Researcher: The target is peptidylprolyl isomerase from Zophobas morio: MIARHGKTLGVYYTGRFLNNRKIFDSCLKGPPFKFRLGCGEVIRGWDQGIADMKAGGSRVLTVPPTQAYGPRGIPGSIPPNSTLVFEIHLKYVK

The starting minibinder is: DEELLYEEMKKDPNLKKAVERKKKEYGDLFEENMEEIMKEFKKDMGMFYKKMEQKVAEKIKKKQ

Modelled complex:
Amino acid sequence: MIARHGKTLGVYYTGRFLNNRKIFDSCLKGPPFKFRLGCGEVIRGWDQGIADMKAGGSRVLTVPPTQAYGPRGIPGSIPPNSTLVFEIHLKYVK
Amino acid sequence: DEELLYEEMKKDPNLKKAVERKKKEYGDLFEENMEEIMKEFKKDMGMFYKKMEQKVAEKIKKKQ
Repeated sequence: MIARHGKTLGVYYTGRFLNNRKIFDSCLKGPPFKFRLGCGEVIRGWDQGIADMKAGGSRVLTVPPTQAYGPRGIPGSIPPNSTLVFEIHLKYVK
Repeated sequence: DEELLYEEMKKDPNLKKAVERKKKEYGDLFEENMEEIMKEFKKDMGMFYKKMEQKVAEKIKKKQ
């Protein structure tokens, strides 16, 4: 099954800062993180970068701040203008 | 079920920091502005918030 616009996806992932490789977020066990592709439920870099993945596949996304959390970041968690690196494991497409 | 979501947010490393920032920002007005504060979290915390919503939904399902 291929990750097309409008499909519901379940993913495992690890998110790291590009500049220091520290993990800021992950979902690697339990129920996969669920979202509808291409609908703005996640950062733009995911909606664009996960498209056309096959279920069971993996991909590394390097997401610039303009497609993530921008100049604001998320105070205390994501610094301003952060480039983020995600390892994405697509578990299902429904 | 905003209270369960709030309690779970206090346990998450990323969302916990956001809660503490809002406590400092609002001071004594924090509790009475909780609805607005949670709305701001939903807007500002992106996928961290969405992940927590799913976690809480799973906990509620398990208790039934």

Modeller: All structures and changes in binding here are predictions, not measurements.

Researcher: The binder's loop residue Gly46 grazes target Tyr69. Does Gly46Trp reduce affinity?

Modeller: Yes, predicted affinity falls sharply, and no reliable bound structure emerges. The loop may lack room for an indole ring, or may need glycine's flexibility. The starting design remains the parent sequence, on which the next step builds.

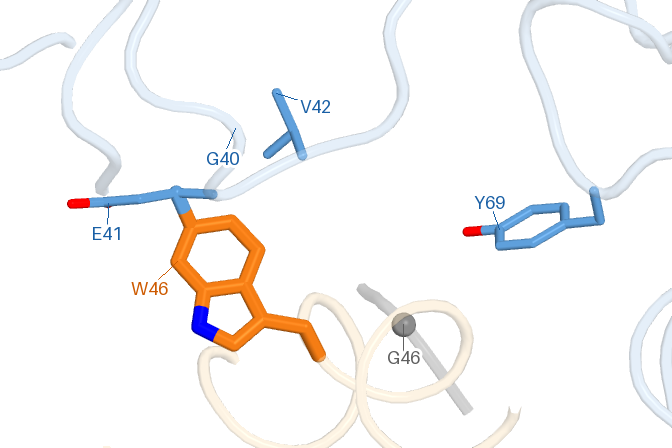
Gly46Trp near target Gly40, Glu41, Val42 and Tyr69, with the old side chain gray, the new one orange and target residues blue. Here and below, any dashes link polar atoms that lie close in one sampled model; only those that persist from model to model count as bonds in the text.

Researcher: Gln54, in binder helix 4, lies against target Phe33 and Lys34 and hydrogen-bonds to the latter's backbone. Suppose Gln54Asp is introduced. What happens to binding?

Modeller: It likely improves greatly, and this becomes the parent sequence. Yet Asp54 only brushes those residues, binder Asn14 and Lys51 lose hydrogen bonds to the target's backbone, and binder Lys50 loses its salt bridge to target Glu41. A negative charge near target Lys34 might help, but the contacts don't explain the gain.

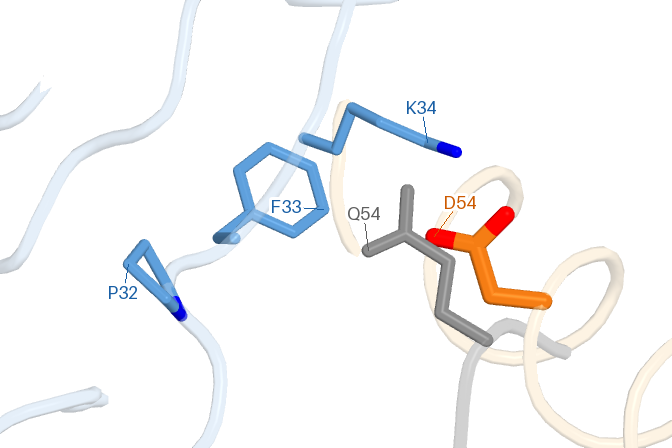
Gln54Asp beside target Pro32, Phe33 and Lys34.

Researcher: Binder Gly46 now skims target Glu41, Val42, Ile43 and Tyr69. Does binding get worse or better with Gly46Phe?

Modeller: Much worse, most likely, with no dependable placement on the target. Both aromatic replacements fare alike, which suggests a tight space or a backbone turn that needs glycine. Gly46 stays.

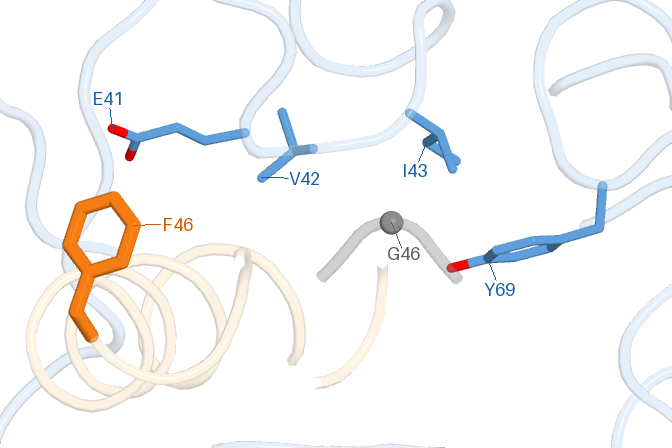
Gly46Phe overlaid on the parent's pose, near target Glu41, Val42, Ile43 and Tyr69.

Researcher: Leu15, in a binder loop, lightly touches target Ile74 and Ser77. Does Leu15Val reduce affinity?

Modeller: Yes, modelled affinity decreases, so leucine is kept. Valine retains only the faint contact with Ser77. Being shorter, it probably cannot reach the nonpolar side chain of Ile74.

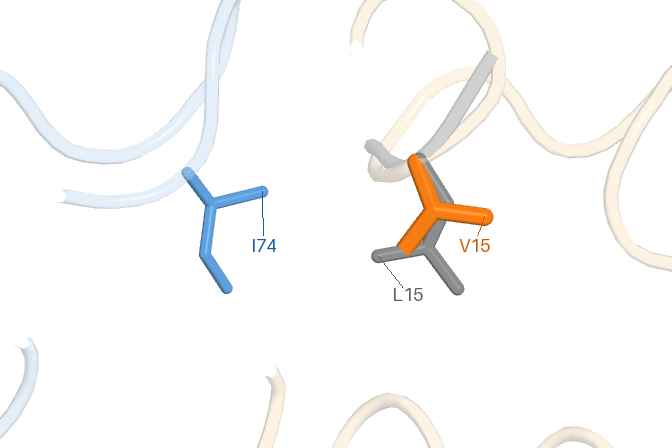
Leu15Val beside target Ile74.

Researcher: Phe48, in binder helix 4, nestles among target Phe24, Asp25, Tyr69, Ile74 and Ile78. What would Phe48Tyr do to binding?

Modeller: Probably very little, and the parent sequence stands. Tyrosine keeps only the Tyr69 and Ile74 contacts, while binder Lys17 gains one with target Pro75. The site seems to accept either ring, with no predicted benefit from the hydroxyl.

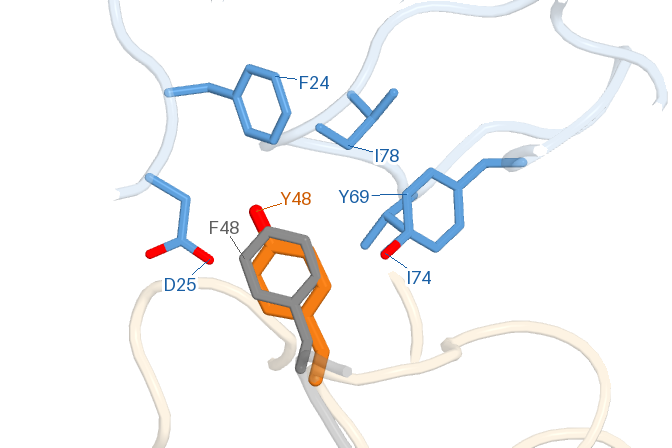
Phe48Tyr among target Phe24, Asp25, Tyr69, Ile74 and Ile78.

Researcher: The binder's loop residue Asn14 hydrogen-bonds through its backbone to target Ser77. Is binding worse or better with Asn14Val?

Modeller: Far worse, by prediction, and the complex becomes uncertain, so Asn14 stays. Valine has the same backbone groups, but its branched side chain may disfavor the loop shape that presents them to Ser77.

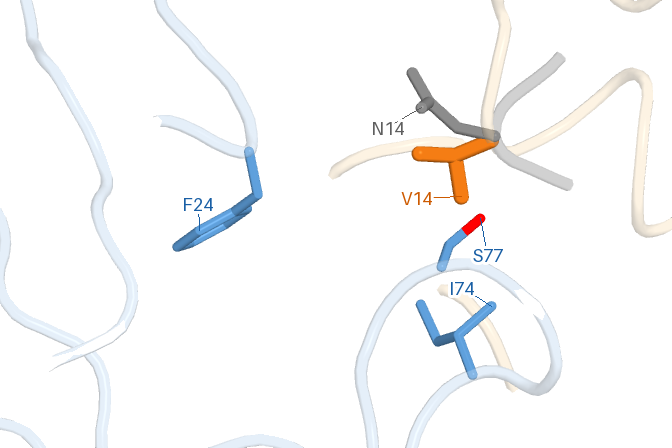
Asn14Val near target Phe24, Ile74 and Ser77.

Researcher: Met45, in binder helix 3, rests on target Ile74. Does Met45Ile weaken binding?

Modeller: Yes, computed affinity drops steeply, leaving no trustworthy bound arrangement, and the substitution is discarded. Hydrophobicity alone seems insufficient. Isoleucine branches close to the backbone and may lack methionine's reach or fit the helix less well.

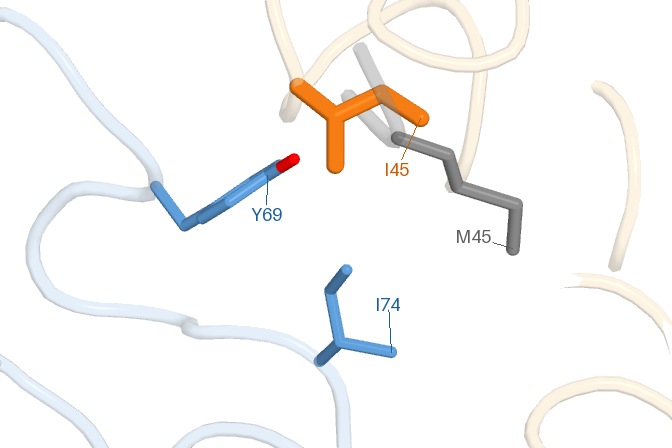
Met45Ile beside target Tyr69 and Ile74.

Researcher: Ala18 and Arg21, in binder helix 2, both sit against target Pro75. Suppose the binder carries Ala18Phe/Arg21Lys. What happens?

Modeller: Binding is expected to weaken greatly, with no convincing complex, so neither is kept. A ring in place of alanine's methyl could crowd Pro75, though this step cannot separate the two substitutions.

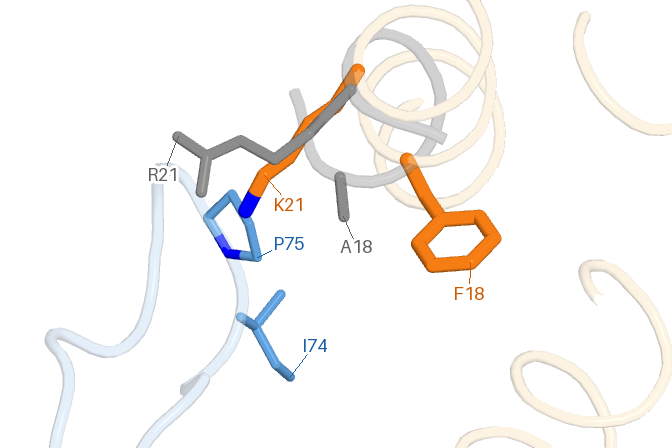
Ala18Phe/Arg21Lys overlaid on the parent's pose, near target Ile74 and Pro75.

Researcher: At those same two contacts with target Pro75, is Ala18Trp/Arg21Leu worse or better for binding?

Modeller: Much worse, the predictions say, and again the binder has no clear placement. The parent sequence is unchanged. Both pairs put a large aromatic group at binder position 18, making crowding plausible, but both also remove Arg21.

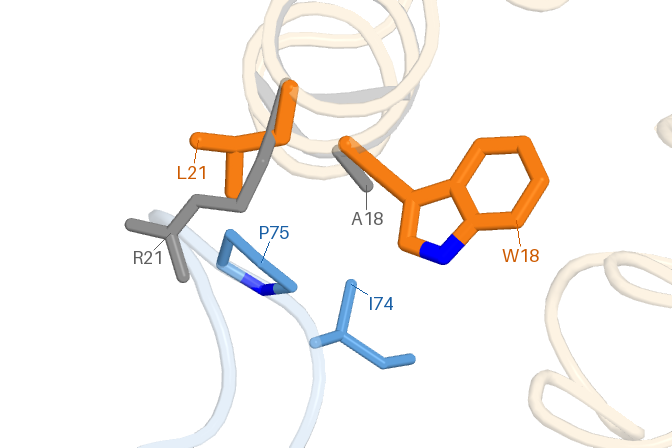
Ala18Trp/Arg21Leu overlaid on the parent's pose, near target Ile74 and Pro75.

Researcher: Met47, in binder helix 4, contacts target Phe33, Val42, Ile43 and Trp46. Does Met47Asn reduce affinity?

Modeller: No, predicted affinity increases, and Asn47 joins the parent sequence. It gives up Phe33 and Trp46 but still lies against Val42 and Ile43. It also hydrogen-bonds to the backbone of Ile43 and, through its own backbone, to target Tyr69. A small amide probably suits this greasy pocket because it satisfies a polar backbone group there.

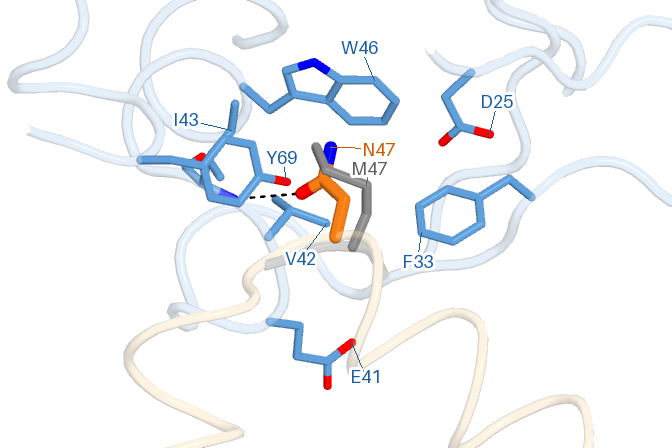
Met47Asn among target Phe33, Val42, Ile43, Trp46 and Tyr69.

Researcher: Binder Met45 now only grazes target Tyr69 and Ile74, and binder Asp54 just reaches target Lys34. What would happen with Met45Phe/Asp54Asn?

Modeller: Modelled binding improves, and both carry forward. Phe45 settles on Ile74, while Asn54 hydrogen-bonds to the backbone of Lys34. Binder Leu15 also closes onto Ile74, and binder Lys51 regains its bond to the backbone of target Ser26. The ring's broad nonpolar face and the amide's ability to donate a hydrogen bond may both help, but neither can be credited alone.

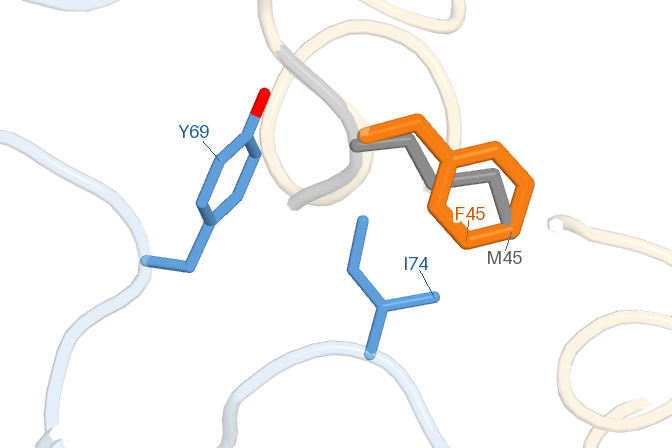
Met45Phe beside target Tyr69 and Ile74.

Researcher: Binder Ala18 touches target Pro75, and Asp44, in binder helix 3, forms a salt bridge with target Arg72. Does binding get worse or better with Ala18Ser/Asp44Tyr?

Modeller: Worse, according to the prediction, so both are dropped. Ser18 makes no lasting contact, and Tyr44 leans on Arg72 without pairing with its charge. Binder Leu15 and Lys17 lose target Ile74 and Gly76, respectively. Binder Asn14 trades its backbone bond to target Ser77 for side-chain contacts, and the backbone of binder Phe45 gains a bond to target Tyr69. Losing either the salt bridge or the nonpolar packing could be responsible.

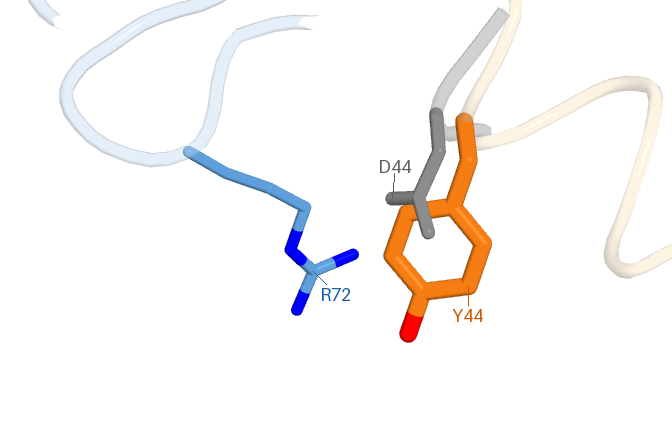
Asp44Tyr beside target Arg72.

Researcher: Lys51, in binder helix 4, has several target partners: a salt bridge with Asp25, hydrogen bonds to Tyr13 and the Ser26 backbone, and packing against Phe33. Does Lys51Ile reduce affinity?

Modeller: Yes, a large decrease is predicted, with no reliable binding mode, so lysine stays. Isoleucine can form none of those polar bonds, which probably anchor this helix.

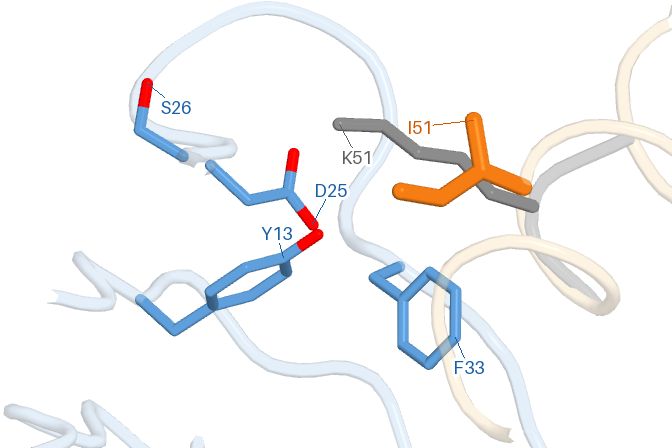
Lys51Ile overlaid on the parent's pose, near target Tyr13, Asp25, Ser26 and Phe33.

Researcher: Next to that lysine, binder Lys50 lies along target Phe33, Phe35 and Glu41, once more forming a salt bridge with Glu41. Suppose Lys50Arg/Lys51Trp is introduced. What happens to binding?

Modeller: It is expected to weaken severely. The complex is poorly defined, and the pair is set aside. Arginine preserves the charge at position 50, so losing Lys51's polar network again is the likelier cause, although Lys50Arg is untested alone.

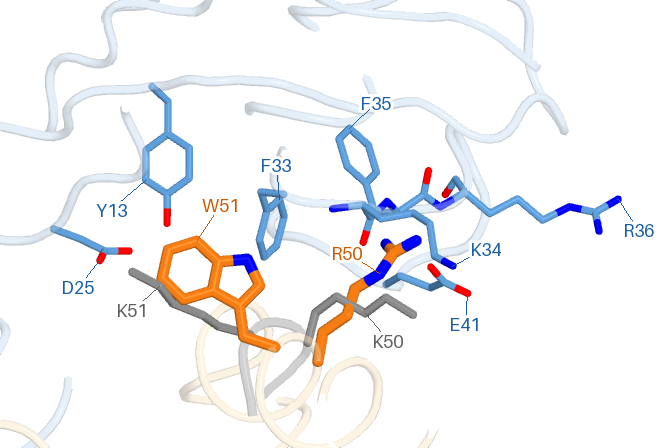
Lys50Arg/Lys51Trp overlaid on the parent's pose, near target Tyr13, Asp25, Phe33, Phe35 and Glu41.

Researcher: Binder Phe45 presses on target Ile74. Is binding worse or better with Phe45Asn?

Modeller: Predicted binding is worse, so Phe45 remains. Asn45 only skims target Tyr69 and Ile74, and binder Leu15 loses its hold on Ile74. Binder Lys17 shifts from target Gly76 to Pro75, while binder Lys22 comes near the similarly charged target Arg72. A small polar side chain probably covers Ile74 poorly.

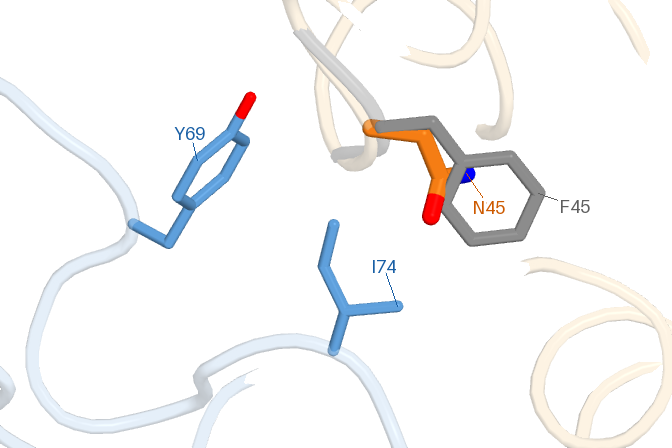
Phe45Asn beside target Tyr69 and Ile74.

Researcher: Does Phe45Ser, at that same contact with target Ile74, reduce affinity?

Modeller: Yes, computed affinity falls greatly, with no credible bound structure, and the parent sequence holds. Serine is smaller still, which fits a need for nonpolar reach here.

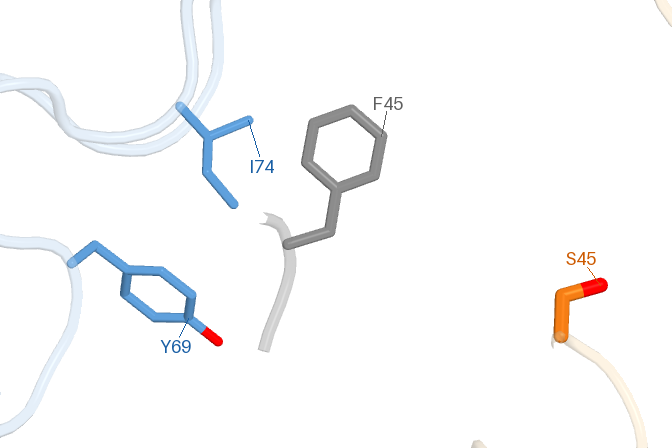
Phe45Ser overlaid on the parent's pose, near target Tyr69 and Ile74.

Researcher: In binder helix 2, Lys17 rests on target Gly76 and Arg21 on target Pro75. What would Lys17Arg/Arg21Gln do to binding?

Modeller: Little change is predicted, and the pair is not adopted. Arg17 still meets Gly76, and Gln21 still meets Pro75, so these contacts probably need only a reasonably long side chain. That also hints that bulk at position 18 drives the earlier losses with aromatic residues there.

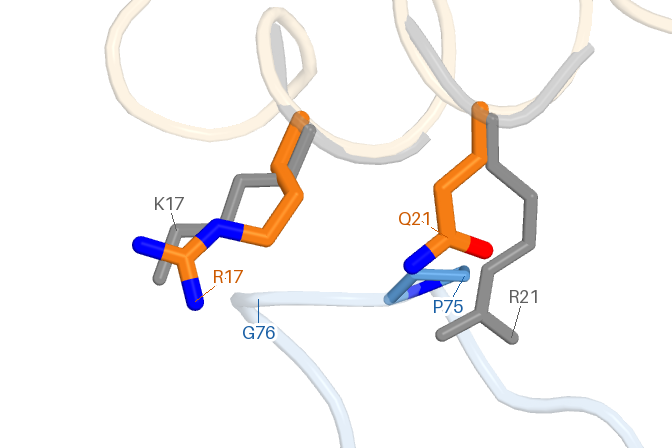
Lys17Arg/Arg21Gln beside target Pro75 and Gly76.

Researcher: Which design is best overall?

Modeller: The one carrying Met45Phe/Met47Asn/Gln54Asn, with position 54 reached by way of aspartate. It is predicted to bind far better than the start, through a confidently modelled interface. Its sequence is: DEELLYEEMKKDPNLKKAVERKKKEYGDLFEENMEEIMKEFKKDFGNFYKKMENKVAEKIKKKQ

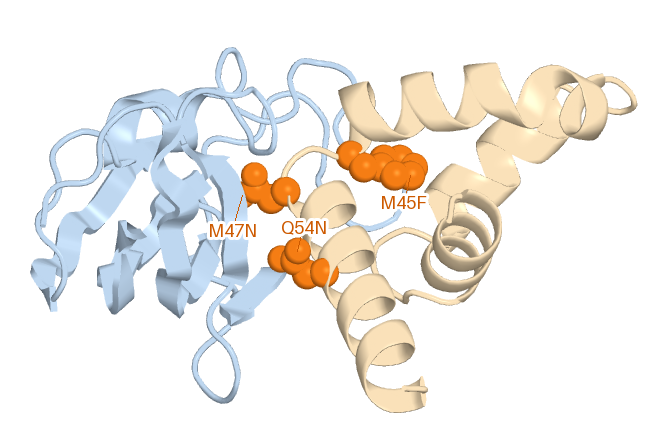
The whole final complex, with the target pale blue, the binder pale orange and side chains that differ from the start as orange spheres.

Researcher: What does this target want from a binder?

Modeller: The predictions favor well-placed polar groups around an aromatic center in binder helix 4. Asn47 bonds to the backbone of target Ile43, Lys50 pairs with target Glu41, and Lys51 links target Tyr13, Asp25 and Ser26. Binder position 48 takes phenylalanine or tyrosine. At 54, aspartate does better than the longer glutamine, and asparagine does well alongside Phe45.

Along the target loop from Arg72 to Ser77, they favor nonpolar cover for Ile74, supplied by binder Phe45 and Leu15, and possibly binder Asp44 opposite Arg72. Binder positions 17 and 21 seem tolerant of other long side chains.

In the binder, they argue against aromatic replacements for Gly46, valine at 14 or 15, isoleucine or small polar residues at 45, and hydrophobic replacements for Lys51. Ala18 is probably best kept small and nonpolar, though that evidence comes only from paired substitutions.